# Substitutions in a minibinder against a VOC domain-containing protein

The starting design is a 64-residue minibinder that lays its second strand alongside a strand of its target, a VOC domain-containing protein from Burkholderiaceae. Every structure and outcome here reflects a computed view of the interface, not a laboratory measurement.

Target, possibly one domain of the protein: MHAHLRIARPVANLTRTERMYRDALDLSVLARFEDHDGFSGVMLGRKGLDYHFEFTHCPDHPIAPSPTPEDLIVFYLPDRPEWEAACERATAHDFMPVTSFNPYWDISGQTFEDADGYRIVLQNADWR

Starting design: MELIVKMQDFDIDAFVATAEEALKNGELAEEAGVTVEEVEGYEVDFVELYDKDGDRWAKIHLQR

Predicted starting complex, target first:
């Protein structure tokens, strides 16, 4: 299967989440929509990537899910200076560095938690 | 620069994926009622979608 990946997540504050992910992960806004059947959202990505995020907010049905500590999105950044810079951006833009639930992720990576409790891992490794 | 186009049976995903191609092939200019010369050298920055009077609209933000 060759496919483009969308990561869709409900959030409490679209403006805050947009800034956090845009600036921490060096992404661009691809689209916004407002009040489409009660949902507003923002799509964050970059031309040429095989993925993007879609964050949504529905005022009549605010977010209900609390993600588990093992609900992860993992980014593999094999270049150490690039990985270090990415971790610095994440911290500078309000991602909280946390101890991973599975200690495997702490060996060569750093787990971060966003404002809604969603977790990303910046893994200093090549995926092979 | 901003272009406004009406979307009939609109799929936001299809439009976001194809807006740059529609700019380059002249379809976006035609739909927005501008000339190809007016949009020459621009790229799609991002798209905003909204409903107005029962119709779906796209505002396409262009940058040089």

Binder Val47 and Leu49 make backbone hydrogen bonds to the target strand containing Leu30 and Arg32. From the binder's first helix, Ile12 rests against target Phe33 and Met43, while Asp13 and Glu20 form salt bridges with target Arg6 and Lys47, respectively. Each candidate is built on the best design so far and compared with it.

## D51N

Binder Asp51, in the second strand, only grazes target Asp35. Changing it to asparagine is predicted to help binding greatly, and D51N is kept. Asn51 hydrogen-bonds to the backbone of Asp35. The amide probably helps by supplying a donor while removing a negative charge beside an acidic loop.

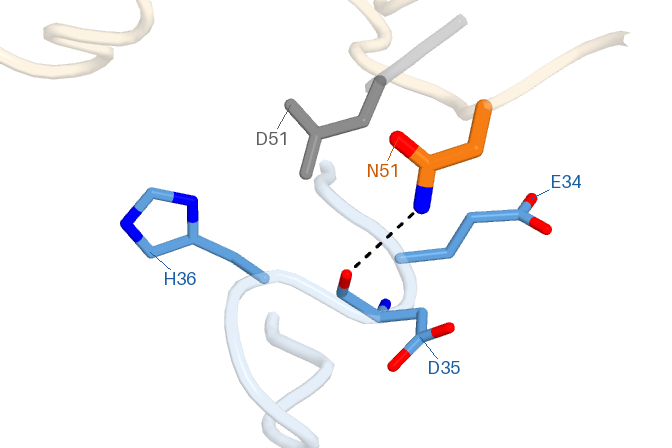
D51N near target Glu34, Asp35 and His36, with the old side chain gray, the new one orange and target residues blue. Dashes in these pictures mark polar contacts in a single prediction; the description keeps to bonds found in a majority of the models.

## V47Q

Binder Val47 pairs its backbone with target Leu30 and Arg32. With glutamine here, the complex is expected to form far less readily, so valine stays. No reliable pose emerges. Valine favors strand geometry, and a flexible polar replacement may undermine the pairing.

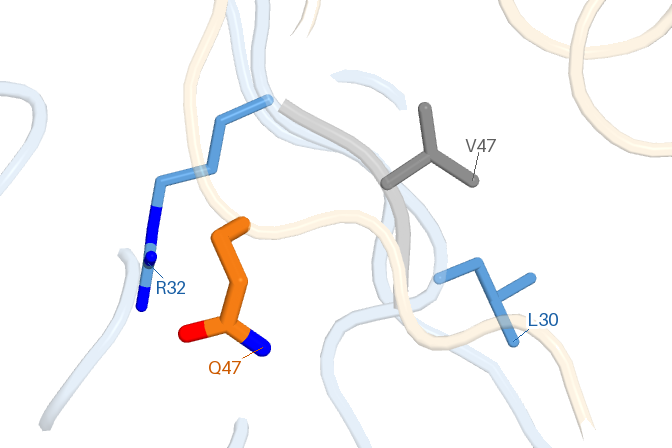
V47Q laid onto the earlier design's pose, beside target Leu30 and Arg32.

## L49Y

Binder Leu49 now shares backbone hydrogen bonds with target Arg32 and Glu34 and leans on Phe33. The tyrosine candidate comes out far behind in predicted binding and is dropped. Tyr49 retains all these contacts, so they do not explain the loss.

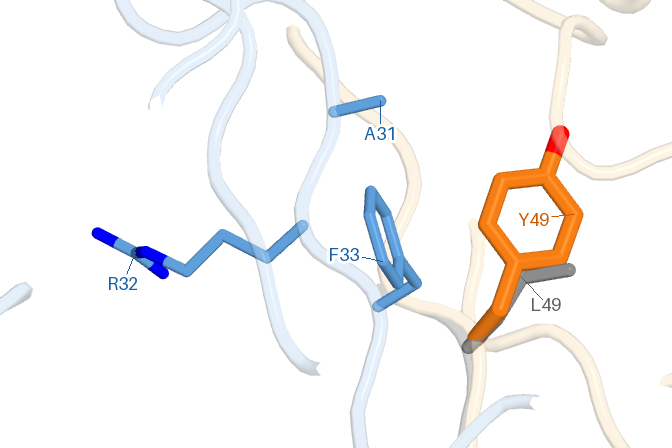
L49Y beside target Ala31, Arg32 and Phe33.

## V47Y/Y50R

This candidate changes binder Val47, paired with target Leu30 and Arg32, and binder Tyr50, which rests on target Glu34. Modelled binding is much looser, and neither substitution is kept. The binder has no dependable placement, and the effects of added bulk at 47 and a lost ring at 50 cannot be separated.

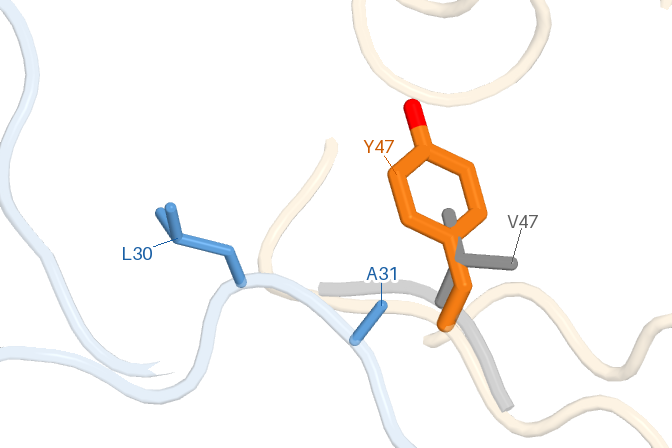
V47Y from V47Y/Y50R, with target Leu30 and Ala31.

## F10Q/V47Y

Tyrosine again replaces the strand-pairing Val47, while glutamine replaces binder Phe10, a loop residue lying against target His36. The predicted effect is weaker binding, and the pair is set aside. Tyr47 keeps the backbone bonds and meets target Ala31, but Gln10 scarcely reaches His36. Binder Asp13 is also no longer near the like charge of target Glu54. Either substitution could be responsible for the decline.

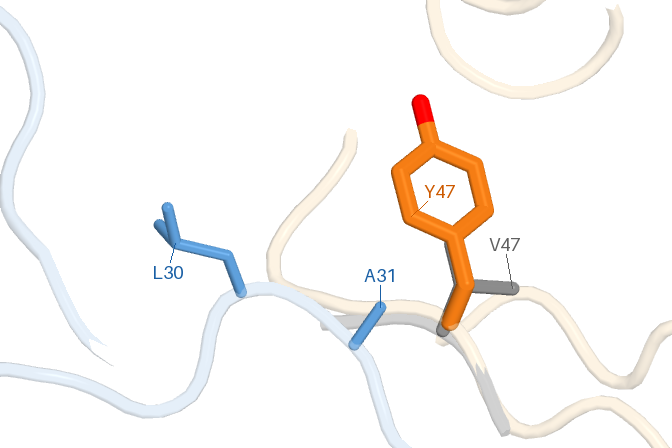
V47Y from F10Q/V47Y, with target Leu30 and Ala31.

## D45E

Binder Asp45, in the second strand, just brushes target Val29. The computed outlook for glutamate is neutral, so aspartate remains. Glu45 makes equally little contact, suggesting that a longer side chain with the same charge has nothing to gain here.

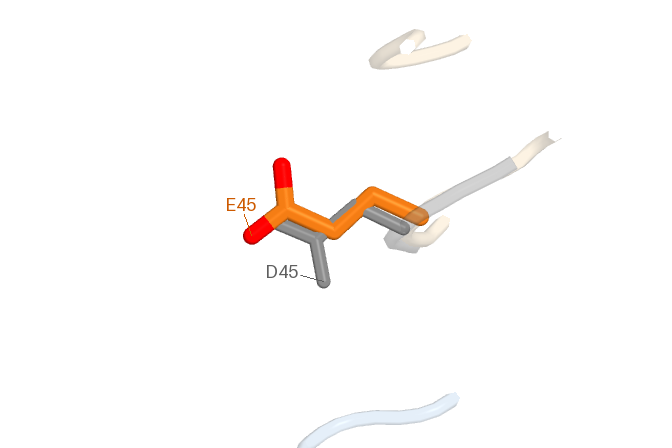
D45E, with no target residue close enough to be drawn.

## V47E

Glutamate replaces binder Val47, the backbone partner of target Leu30 and Arg32. It is predicted to hurt binding severely and is discarded. As with glutamine, no trustworthy pose results. Even a residue that binds through its backbone can apparently need a nonpolar, strand-favoring side chain.

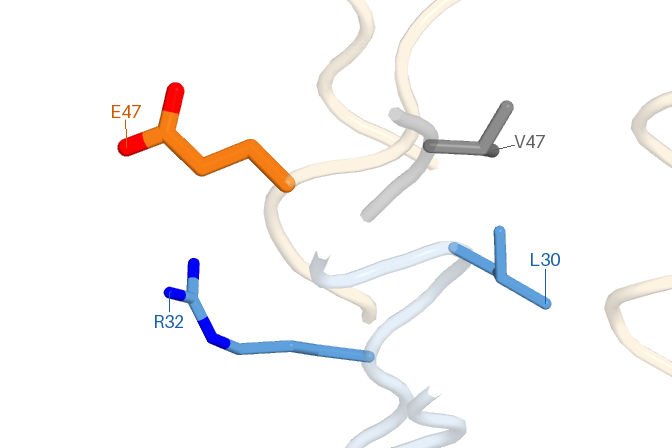
V47E superimposed on the earlier design's pose, with target Leu30 and Arg32.

## F46W

Binder Phe46, in the second strand, lies against target Val29 and Leu30. With tryptophan, the complex is expected to form less readily, so Phe46 stays. Trp46 additionally reaches target Arg32, and binder Asn51 gains a hydrogen bond to the backbone of target Glu34. However, binder Glu48 loses its salt bridge with Arg32, perhaps disturbed by the larger ring.

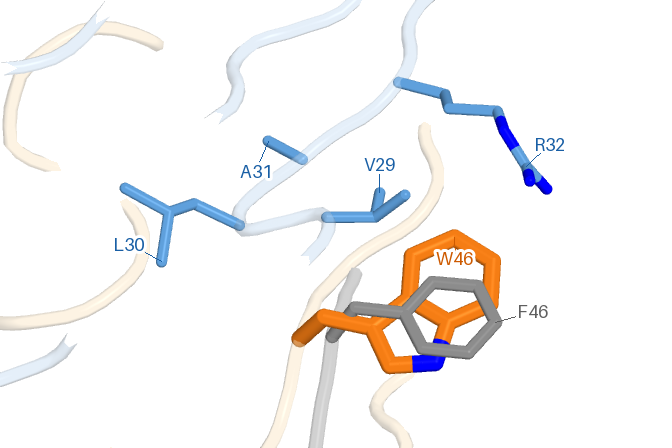
F46W alongside target Val29, Leu30, Ala31 and Arg32.

## F10D

Aspartate replaces binder Phe10, the loop residue touching target His36. This candidate comes out ahead in predicted binding, and F10D is carried forward. Asp10 still sits against His36, so that contact needs no aromatic ring. A carboxylate may suit the polar histidine better, though the contacts do not settle the reason.

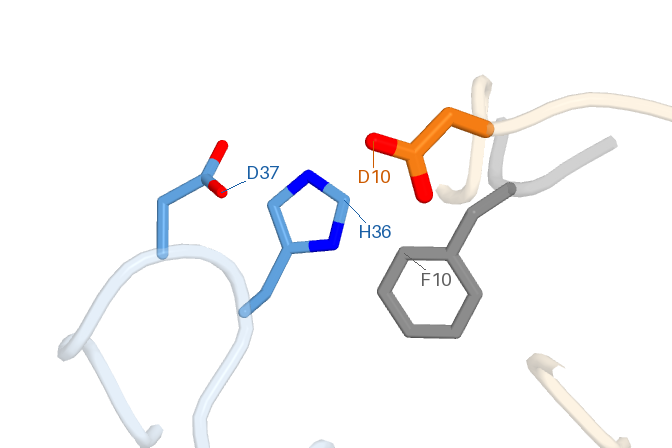
F10D near target His36 and Asp37.

## F46Y

Tyrosine adds a hydroxyl to binder Phe46, which covers target Val29 and Leu30. Modelled binding is about the same as for the best design so far, and phenylalanine is retained. Tyr46 touches the same residues, suggesting that the ring does the work.

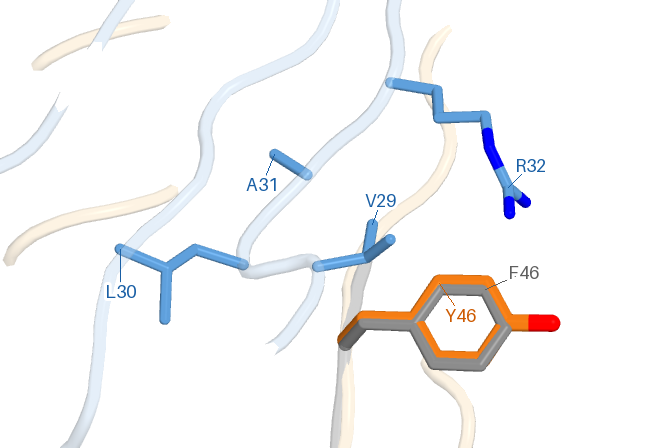
F46Y beside target Val29 through Arg32.

## F46Q

Glutamine removes the ring that binder Phe46 presents to target Val29 and Leu30. The expected effect is weaker binding, so it is not adopted. Gln46 keeps Val29 and hydrogen-bonds to target Arg32, but loses Leu30. The polar bond apparently cannot repay the lost nonpolar packing.

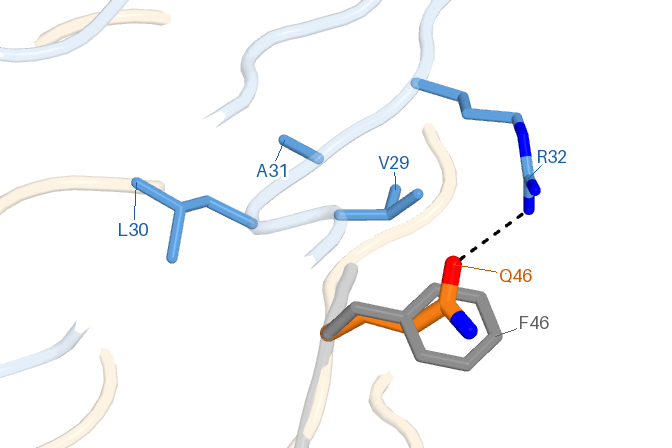
F46Q beside target Val29 through Arg32.

## V47F

Phenylalanine replaces binder Val47 opposite target Leu30 and Arg32. The computed binding outlook is negative, and valine stays. Phe47 preserves the pairing and touches target Ala31, while binder Val16 loses its contact with Ala31 and binder Asp13 no longer lies near target Glu54. The ring may push the first helix aside, so being nonpolar seems insufficient.

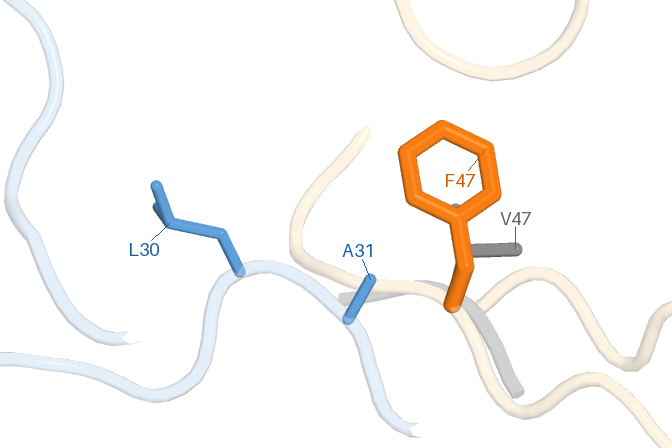
V47F next to target Leu30 and Ala31.

## L49F/R56F

Binder Leu49 contacts target Phe33, while Arg56, in the binder's third strand, touches and hydrogen-bonds to target His36. Making both phenylalanine is predicted to help binding, and both are kept.

Phe49 maintains the backbone pairing and the Phe33 contact, Phe56 rests on His36 without the hydrogen bond, and binder Ile12 gains contact with target Met43. Aromatic rings plausibly suit this ring-bearing patch, but neither substitution can be credited alone. The contrast with L49Y hints that the hydroxyl is poorly tolerated, although the backgrounds differ.

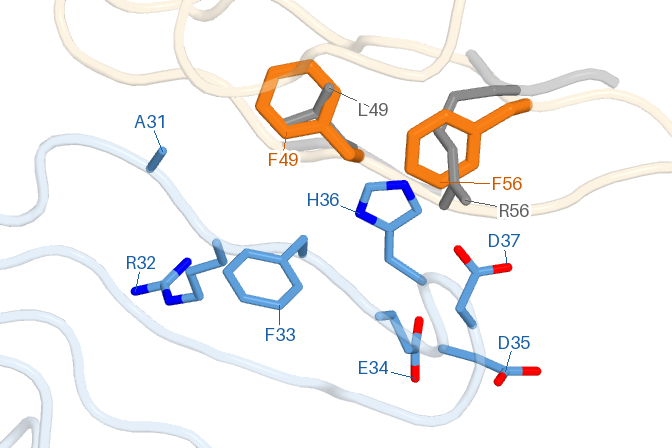
L49F/R56F along target Ala31 through Asp37, including Phe33 and His36.

## I12W

Binder Ile12, in the first helix, nestles among target Phe33, His36 and Met43. With tryptophan, the complex is expected to form much less readily, so isoleucine remains. Trp12 keeps Phe33 and His36 but loses Met43, while binder Asp10 gains a hydrogen bond to His36. The indole is probably too bulky to seat well.

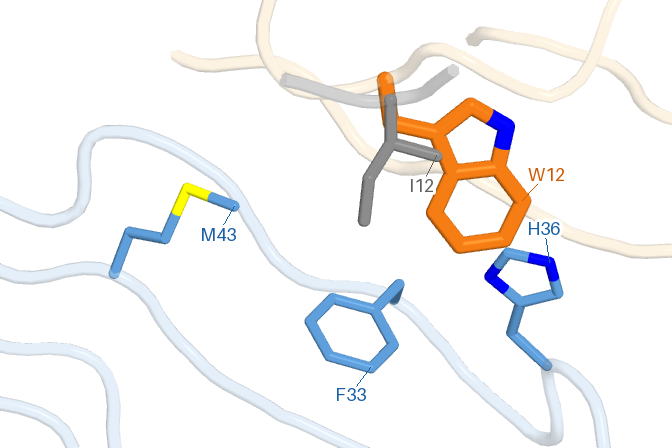
I12W among target Phe33, His36 and Met43.

## V47I

Isoleucine adds a carbon to binder Val47, across from target Leu30 and Arg32. Predicted binding is roughly level with the best design so far, which is left unchanged. The backbone bonds persist, although binder Ile12 loses touch with target Met43. Isoleucine is nonpolar and beta-branched like valine, which likely explains the tolerance.

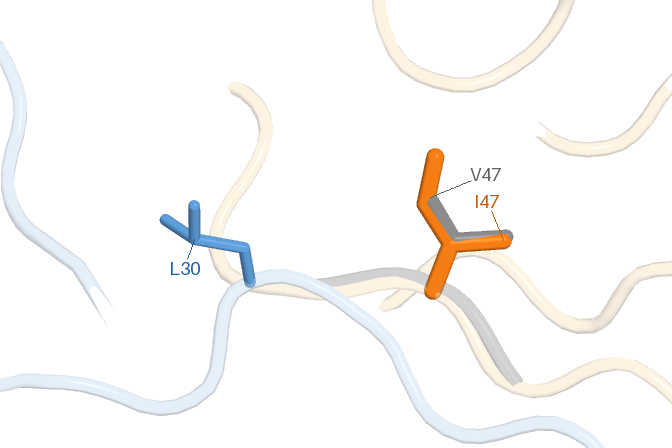
V47I beside target Leu30.

## I12V

Valine shortens binder Ile12, which reaches target Phe33, His36 and Met43. Modelled binding is looser, and the substitution is dropped. Val12 contacts only His36, presumably lacking the reach to cover the nonpolar residues.

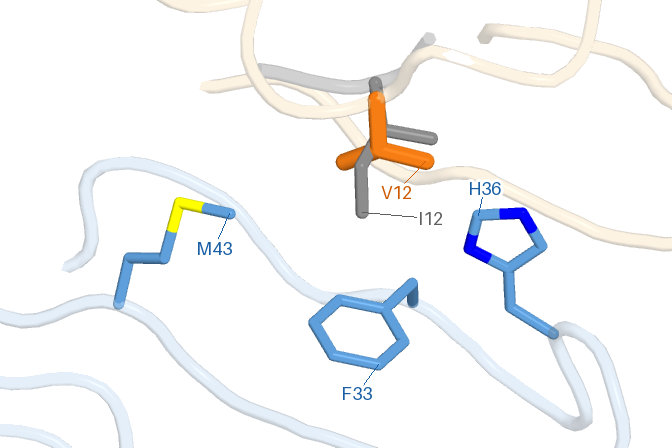
I12V with target Phe33, His36 and Met43.

## I12P

Proline takes the place of binder Ile12 against the same target patch. The predicted effect is much weaker binding, so Ile12 stays. Pro12 touches only target His36, to which binder Asp10 gains a hydrogen bond. Valine loses the same packing at less cost, so proline may also distort the local helix backbone.

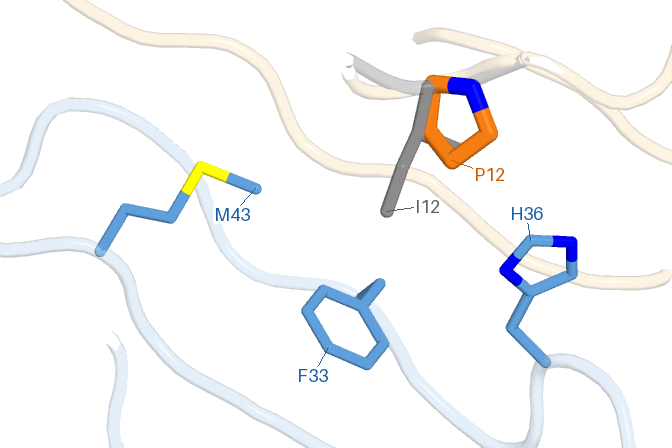
I12P with target Phe33, His36 and Met43.

## A29N/E48D

Binder Ala29, in the second helix, has no lasting target contact, whereas binder Glu48 forms a salt bridge with target Arg32. The computed binding outlook for A29N/E48D is negative, and neither is kept. Asn29 still makes no steady contact and Asp48 retains the bridge, leaving the result unexplained. Asparagine's low helix propensity or aspartate's shorter reach could contribute.

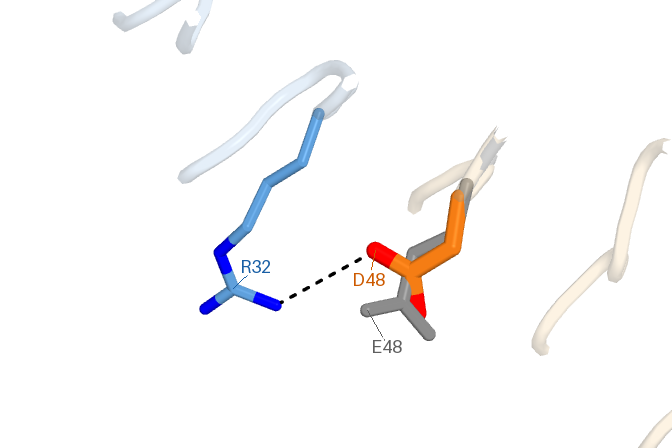
E48D beside target Arg32.

## G41D

Binder Gly41 sits in a loop without consistently touching the target. Aspartate here is predicted to be about neutral for binding and is not adopted. Asp41 finds no regular partner either. Binder Glu43 loses its salt bridge with target Lys47, suggesting that this bridge contributes little.

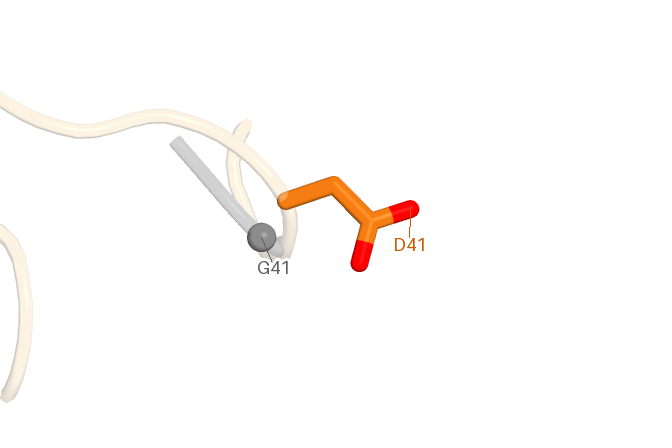
G41D, with no target residue near enough to be drawn.

## What this target wants from a binder

The best design overall carries F10D/L49F/D51N/R56F. It is predicted to bind far better than the start, with a confidently modelled interface.

Final design: MELIVKMQDDDIDAFVATAEEALKNGELAEEAGVTVEEVEGYEVDFVEFYNKDGDFWAKIHLQR

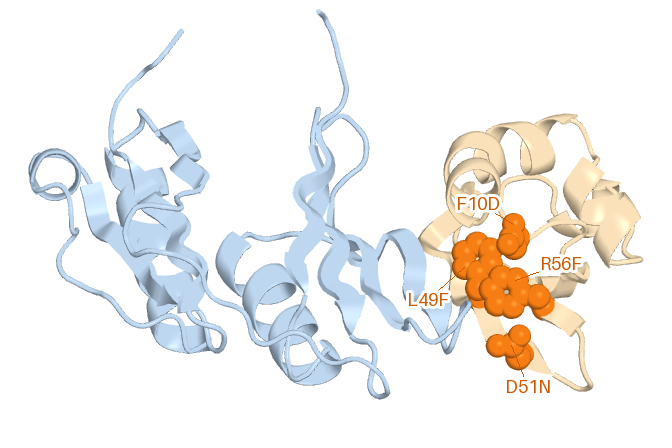
The final complex, with the target pale blue, the binder pale orange and side chains that differ from the start as orange spheres.

The predictions favor a binder strand whose positions 47 and 49 pair with the backbone of target Leu30, Arg32 and Glu34. Binder position 47 does best with valine or isoleucine, and position 46 with phenylalanine or tyrosine over target Val29 and Leu30. At binder position 12, isoleucine fits target Phe33, His36 and Met43 better than any alternative tried.

Near the target loop from Asp35 to Asp37, the predictions favor a neutral hydrogen-bond donor, asparagine, at binder position 51, and aspartate at 10 despite the nearby charge of target Asp37. Phenylalanines at binder positions 49 and 56 are supported as a pair. Binder Asp13 and Glu48 retain salt bridges to target Arg6 and Arg32, though no candidate isolates their value.

The predictions disfavor polar or aromatic residues at binder position 47, tryptophan or glutamine at 46, tyrosine at 49, and tryptophan, valine or proline at 12. An added contact does not ensure better predicted binding when existing packing or a salt bridge is lost along the way.